An arginine projecting from a helix was the most distinctive residue of the site on the target, a DUF302 domain-containing protein from Oceanithermus. Acidic and small nonpolar side chains shared its helix, and a second arginine lay on a nearby strand. An 87-residue minibinder met this surface mainly through its second and third helices.

Target sequence: MAAFRKNIQGRFEDVETELVRRLAQRGFGVLSRIAFHEVLQQKIGKKIEPYVRLGVCNPGLAYEALEAERGVGAVLPCAVALRELPEGAVEVAFLRPEEAFVLATGERNPTLERLAQTVEAALREVVDELEVA

Starting binder: SERARMKMVRDNAREFLSVLSKLKDGPLSAGEFRALFVAFLNLGSYLNDKDHEELVAIMRKFKKTGKLKEFREFGRAKLKEAEDAVN

Co-folded model of the target and the binder:
Amino acid sequence: MAAFRKNIQGRFEDVETELVRRLAQRGFGVLSRIAFHEVLQQKIGKKIEPYVRLGVCNPGLAYEALEAERGVGAVLPCAVALRELPEGAVEVAFLRPEEAFVLATGERNPTLERLAQTVEAALREVVDELEVA
Amino acid sequence: SERARMKMVRDNAREFLSVLSKLKDGPLSAGEFRALFVAFLNLGSYLNDKDHEELVAIMRKFKKTGKLKEFREFGRAKLKEAEDAVN
Repeated sequence: MAAFRKNIQGRFEDVETELVRRLAQRGFGVLSRIAFHEVLQQKIGKKIEPYVRLGVCNPGLAYEALEAERGVGAVLPCAVALRELPEGAVEVAFLRPEEAFVLATGERNPTLERLAQTVEAALREVVDELEVA
Repeated sequence: SERARMKMVRDNAREFLSVLSKLKDGPLSAGEFRALFVAFLNLGSYLNDKDHEELVAIMRKFKKTGKLKEFREFGRAKLKEAEDAVN
């Protein structure tokens, strides 16, 4: 409900690199990457499947959001999670930006709602392109 | 446009080489690998299909060998190509 998710067929590495290429076509770069499976193995010796959280940012949209309400910084950059699934698939997920902005600021702001819709449309288009590929 | 793409390749190749300049062959720390991987993703996102496949293959070799030479050679070649195309 608050999160969007889709299962994409393909090898984890291929889905991740293609996701990032398509995000770049829409002005989103990668600012951060957390590999949960690597962190957990290194820090506490626990094994999970490949599971990565990317922080992705369109600087123009991020600037507009921060100018509308500085509190959105608590949920920026936008996060896209990739998790390996058993049958040669990858779950791609993100918290819907409108829900994230409301959680961060405690209010519904028409400017933030419009920006969130723009960001969500871009993310959904990227995932749809991966699904058809 | 192709010129806009080559400006992005130039800028991201510069960042990629900057990250590489701080690294040595062999096992990387978690922070070092994270920085390398982010730079790899961002550079790769502006490459044509052939160059993207080559960069991915270099990453696979690095994971097995710990050798950075191919990354440096690739980054320098893409930077030169991009600078020539932009100028």

Each round altered the best design so far, called the incumbent, and was compared with it. All structures and effects on binding were computed, and none was measured.

Round 1 made the substitution G44->E in binder helix 2, where glycine only grazed the helical arginine, target R21. When tested, the variant was predicted to fall behind the incumbent. It had no reliable bound pose, suggesting that there was too little room for glutamate, however suitable its charge.

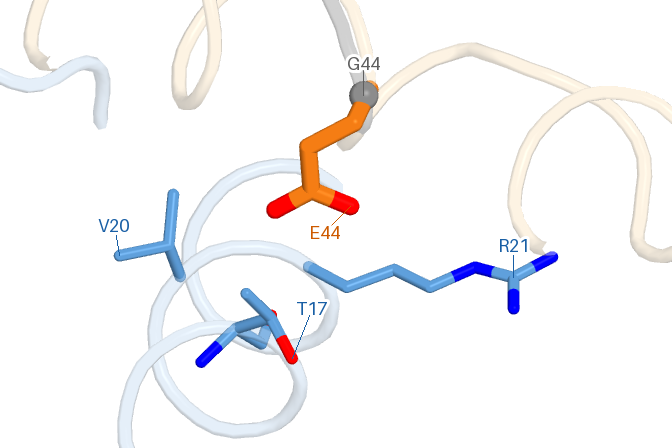
G44->E beside target T17, V20 and R21, with the old side chain gray, the new one orange and target residues blue. Throughout, dashed lines are the polar contacts of just the one model drawn; the description keeps to bonds found in a majority of the models.

Round 2 combined G44->Q with L47->W, replacing a binder loop residue whose backbone hydrogen-bonded to target R21. The variant was expected to lose affinity. Its placement was uncertain, and either larger side chain could have crowded the arginine.

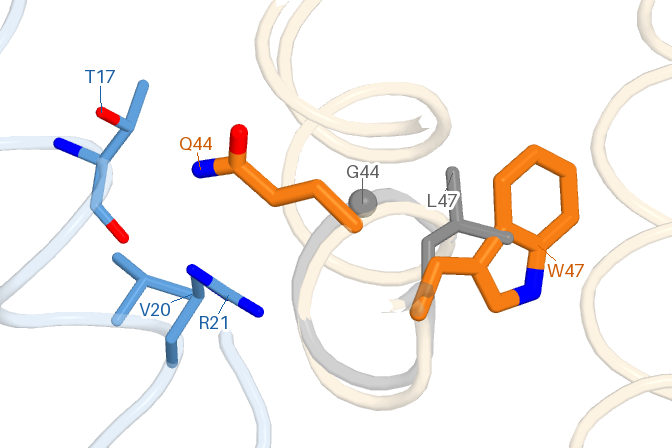
G44->Q and L47->W, laid onto the earlier pose, near target T17, V20 and R21.

Round 3 paired R34->Y with R60->H. Binder R34 had rested against target R33, while R60 formed a salt bridge with target D14, close to the like-charged R11. Modelled binding showed a loss relative to the incumbent. No dependable pose emerged, and the two effects could not be separated.

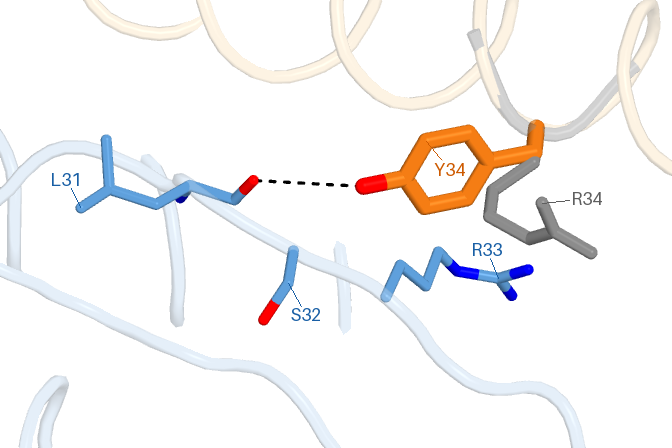
R34->Y with target L31, S32 and R33.

Round 4 introduced F40->D and H52->W, at positions that packed against target T17 and R21, respectively. Bearing both substitutions, the binder was predicted to bind less strongly. Its contacts were unresolved, but a buried carboxylate or an oversized ring could have been responsible.

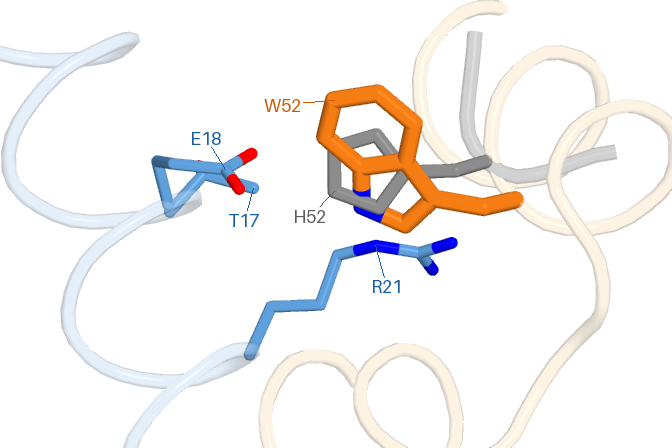
H52->W with target T17, E18 and R21.

Round 5 changed the same contacts through F40->Q and H52->Q. In this variant, the computed interaction was weakened. Again no pose was trustworthy, perhaps because flexible amides replaced the packing of one or both rings poorly.

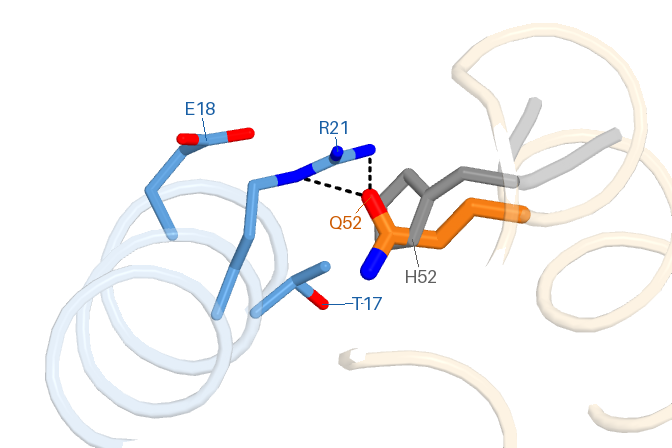
H52->Q with target T17, E18 and R21.

Round 6 altered two neighbours of target R21 with G44->Y and H52->T. Put to the test, the pair was predicted to trail the incumbent. The binding geometry was unclear, although bulk at position 44 and lost packing at position 52 were both plausible causes.

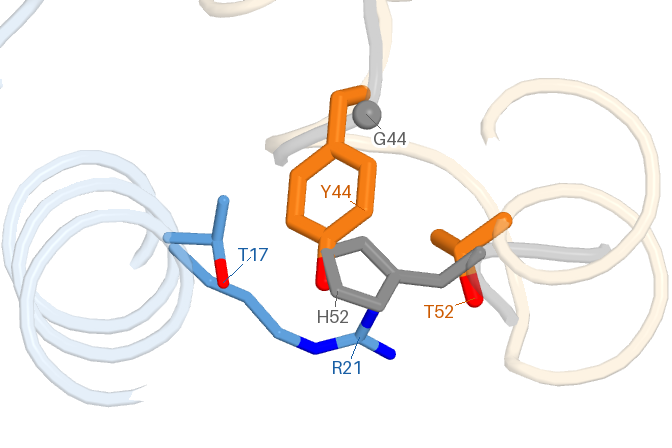
G44->Y and H52->T beside target T17 and R21.

Round 7 tried R60->W alone, removing the binder's salt bridge to target D14. The variant was expected to lose affinity, and it could not be placed with confidence. Positive charge near D14 may have been worth more than relief from repulsion by target R11.

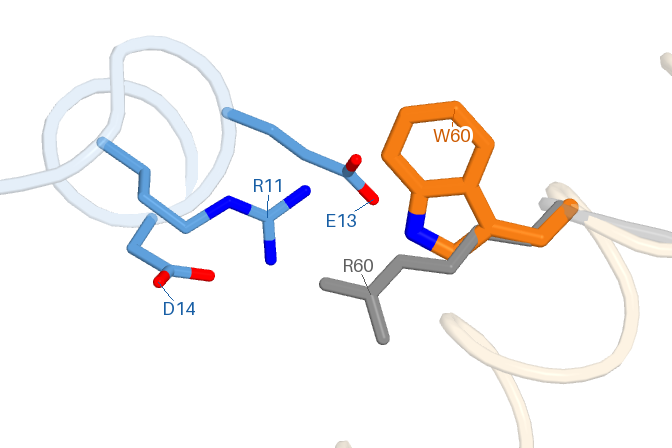
R60->W, laid onto the earlier pose, near target R11, E13 and D14.

Round 8 made V56->K in binder helix 3, where valine had no consistent contact with the target. Predicted binding showed a large gain, and the variant became the incumbent. K56 formed a salt bridge with target D14 and packed against T17, while binder H52 gained a hydrogen bond to target R21. Lysine apparently supplied both the reach and the charge that valine lacked.

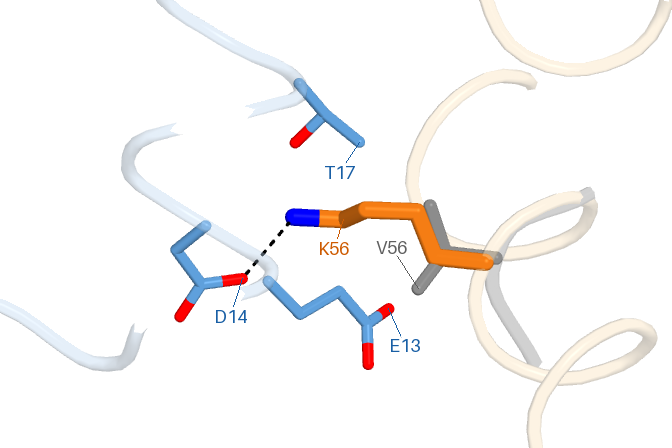
V56->K with target E13, D14 and T17.

Round 9 combined L41->D with G44->E. Binder L41 had nestled against target E16, T17 and V20, while G44 brushed R21. With these substitutions, the binder was predicted to bind far less strongly, and no credible pose remained. Aspartate probably sacrificed nonpolar packing and repelled E16, although G44->E had already been unfavorable alone.

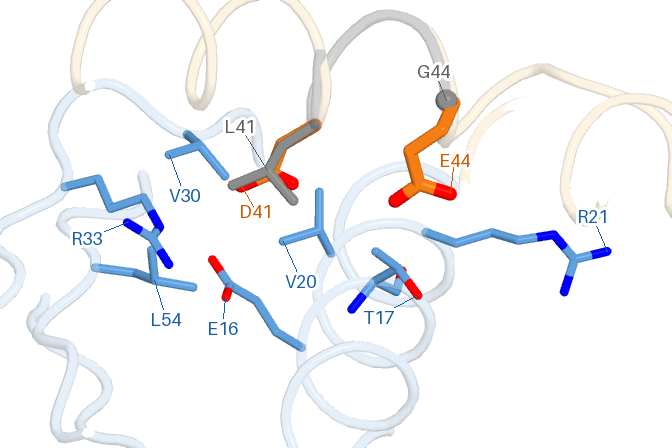
L41->D and G44->E among target residues including E16, T17, V20 and R21.

Round 10 tested R60->Y. In this incumbent, binder R60 formed a salt bridge with target E13 and still lay near R11. The modelled interaction was weakened in the variant. Tyrosine made no lasting contact, so the lost charge pairing seemed to go uncompensated.

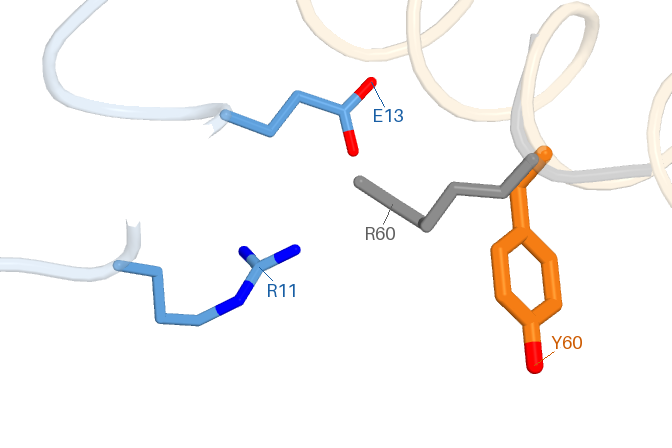
R60->Y with target R11 and E13.

Round 11 joined L47->Q, at the backbone contact with target R21, to K56->Y, at the contact with target D14 and T17. On testing, the variant was predicted to fall far behind the incumbent. It lacked a reliable pose, possibly because the lysine salt bridge was gone.

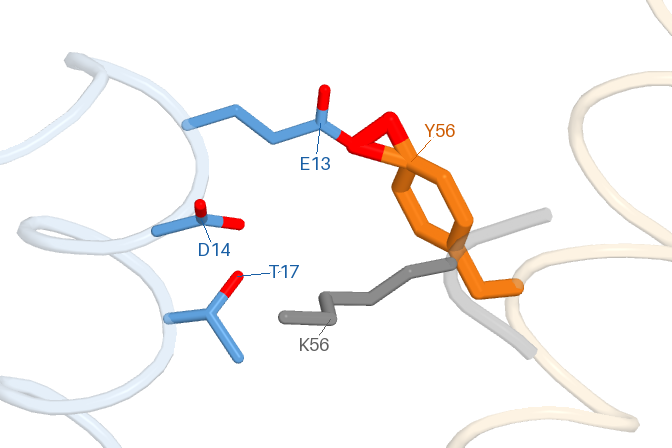
K56->Y in the variant also carrying L47->Q, with target E13, D14 and T17.

Round 12 made K56->Y alone, again replacing the partner of target D14. This variant was expected to lose much of its affinity. Its placement was also uncertain. The single substitution thus sufficed for a large loss, probably because a neutral ring could not pair with aspartate as lysine had.

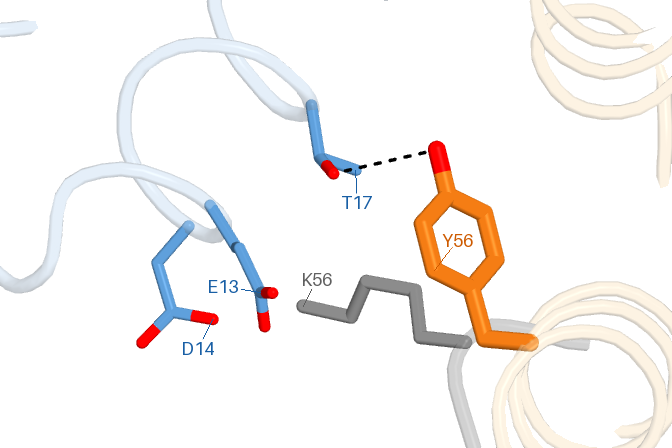
K56->Y alone, with target E13, D14 and T17.

Round 13 coupled K56->Y with Y46->N, whose original ring lay against target A24. Computed binding showed a large loss, with no settled pose. Since K56->Y alone had also been very costly, little could be inferred about position 46.

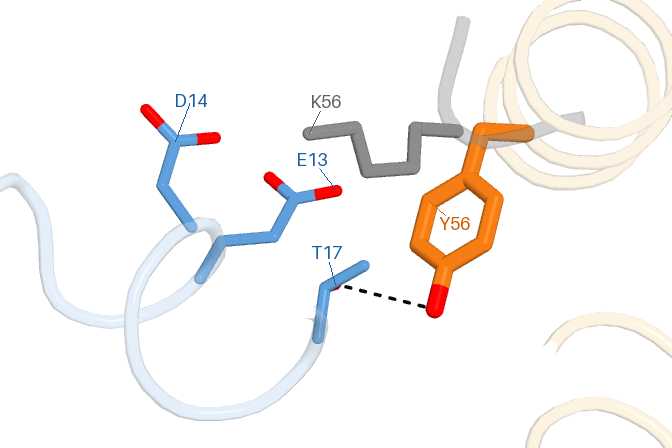
K56->Y in the variant also carrying Y46->N, with target E13, D14 and T17.

Round 14 introduced F37->H in binder helix 2, where phenylalanine leaned on target R33. Bearing histidine, the binder was predicted to bind more strongly, and the substitution was carried forward with K56. H37 kept the packing and added a hydrogen bond to R33. A smaller, polar ring may have suited this charged neighbour better.

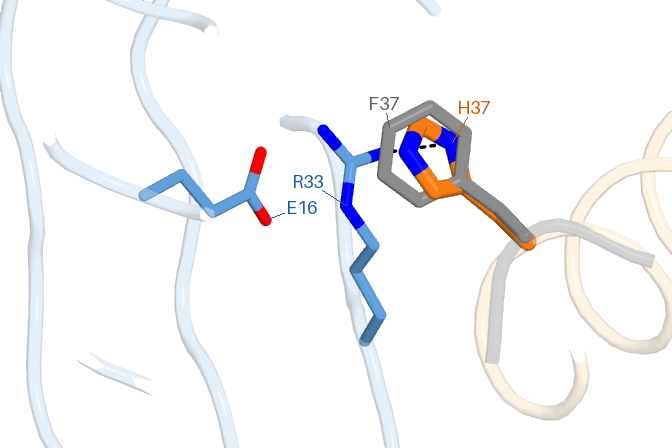
F37->H with target E16 and R33.

Round 15 made F33->S at a binder position that only skimmed target E38. The predicted interaction was roughly preserved, and the incumbent stayed. S33 hydrogen-bonded to E38, but binder H37 lost its hydrogen bond to target R33, so the changes may have cancelled.

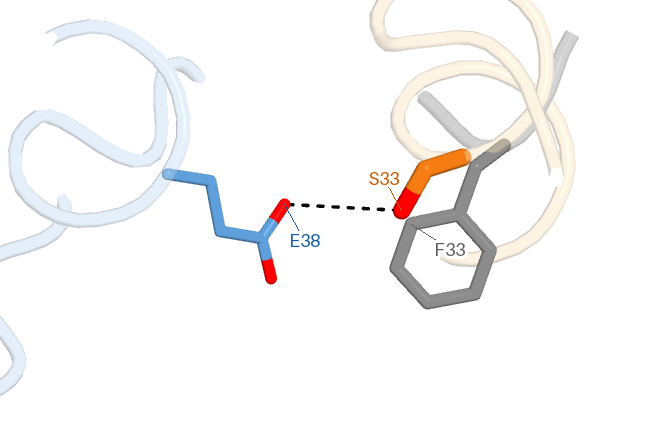
F33->S beside target E38.

Round 16 tried A30->L in binder helix 2, where alanine scarcely reached target Q42. When tested, the variant came out ahead in the prediction and became the incumbent. L30 packed against target E38, V39 and Q42, and binder F33 now settled against E38. The longer nonpolar side chain probably filled unused space along this target helix.

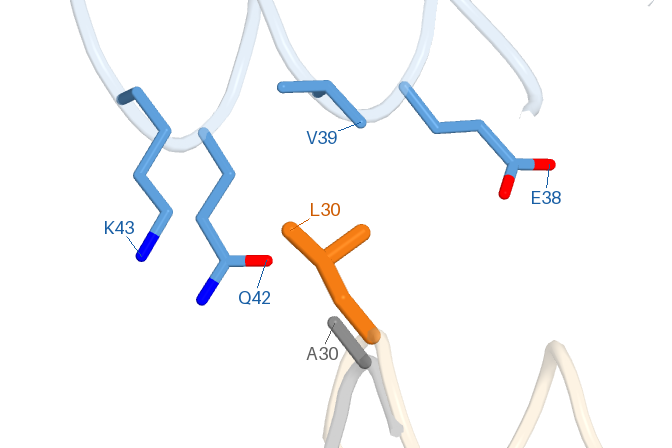
A30->L with target E38, V39, Q42 and K43.

Round 17 combined F33->S with R34->E. Binder F33 had rested on target E38, while R34 packed against target R33 and hydrogen-bonded to its backbone. The variant was expected to gain affinity, and both substitutions were kept. E34 retained the arginine's contacts, S33 only grazed E38, and binder H37 lost its hydrogen bond to R33, so the contacts did not explain the gain. Replacing a positive charge with a negative one beside target R33 may have helped, but R34->E was never tested alone.

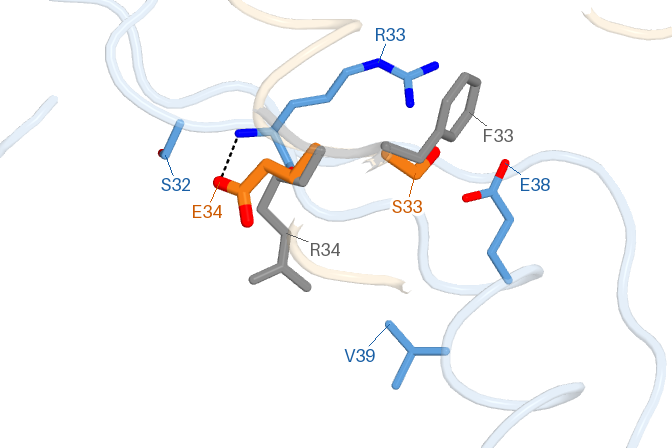
R34->E and F33->S with target S32, R33, E38 and V39.

The best design therefore carried A30->L, F33->S, R34->E, F37->H and V56->K. It had a confidently modelled interface and was predicted to bind far better than the start.

Final binder: SERARMKMVRDNAREFLSVLSKLKDGPLSLGESEALHVAFLNLGSYLNDKDHEELKAIMRKFKKTGKLKEFREFGRAKLKEAEDAVN

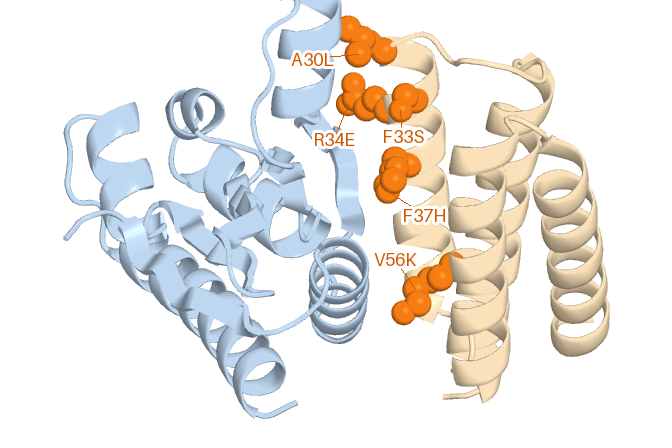
The final complex, with the target pale blue, the binder pale orange and side chains differing from the start as orange spheres.

For this target, the predictions most clearly favored a long, positive side chain at binder position 56, able to lie against target T17 and pair with D14. They also favored leucine at 30 against target E38, V39 and Q42, and a small polar ring at 37 against target R33, although its hydrogen bond appeared dispensable. Serine at 33 and glutamate at 34 were supported only as a pair.

The rest of the modelled interface relied on retained residues. Binder V38, F40, L41 and Y46 supplied nonpolar or aromatic packing around target V30, T17, V20 and A24, and binder N42 hydrogen-bonded to the V30 backbone. Target R21 was held by packing from S45, a salt bridge from D49 and a hydrogen bond from H52. None of these positions was varied alone. The predictions argued against replacing glycine at 44 with larger residues, or exchanging the positive side chains at 56 and 60 for aromatic ones. Less directly, through paired substitutions, they also discouraged acidic or polar residues at 40, aspartate at 41 and replacement of H52.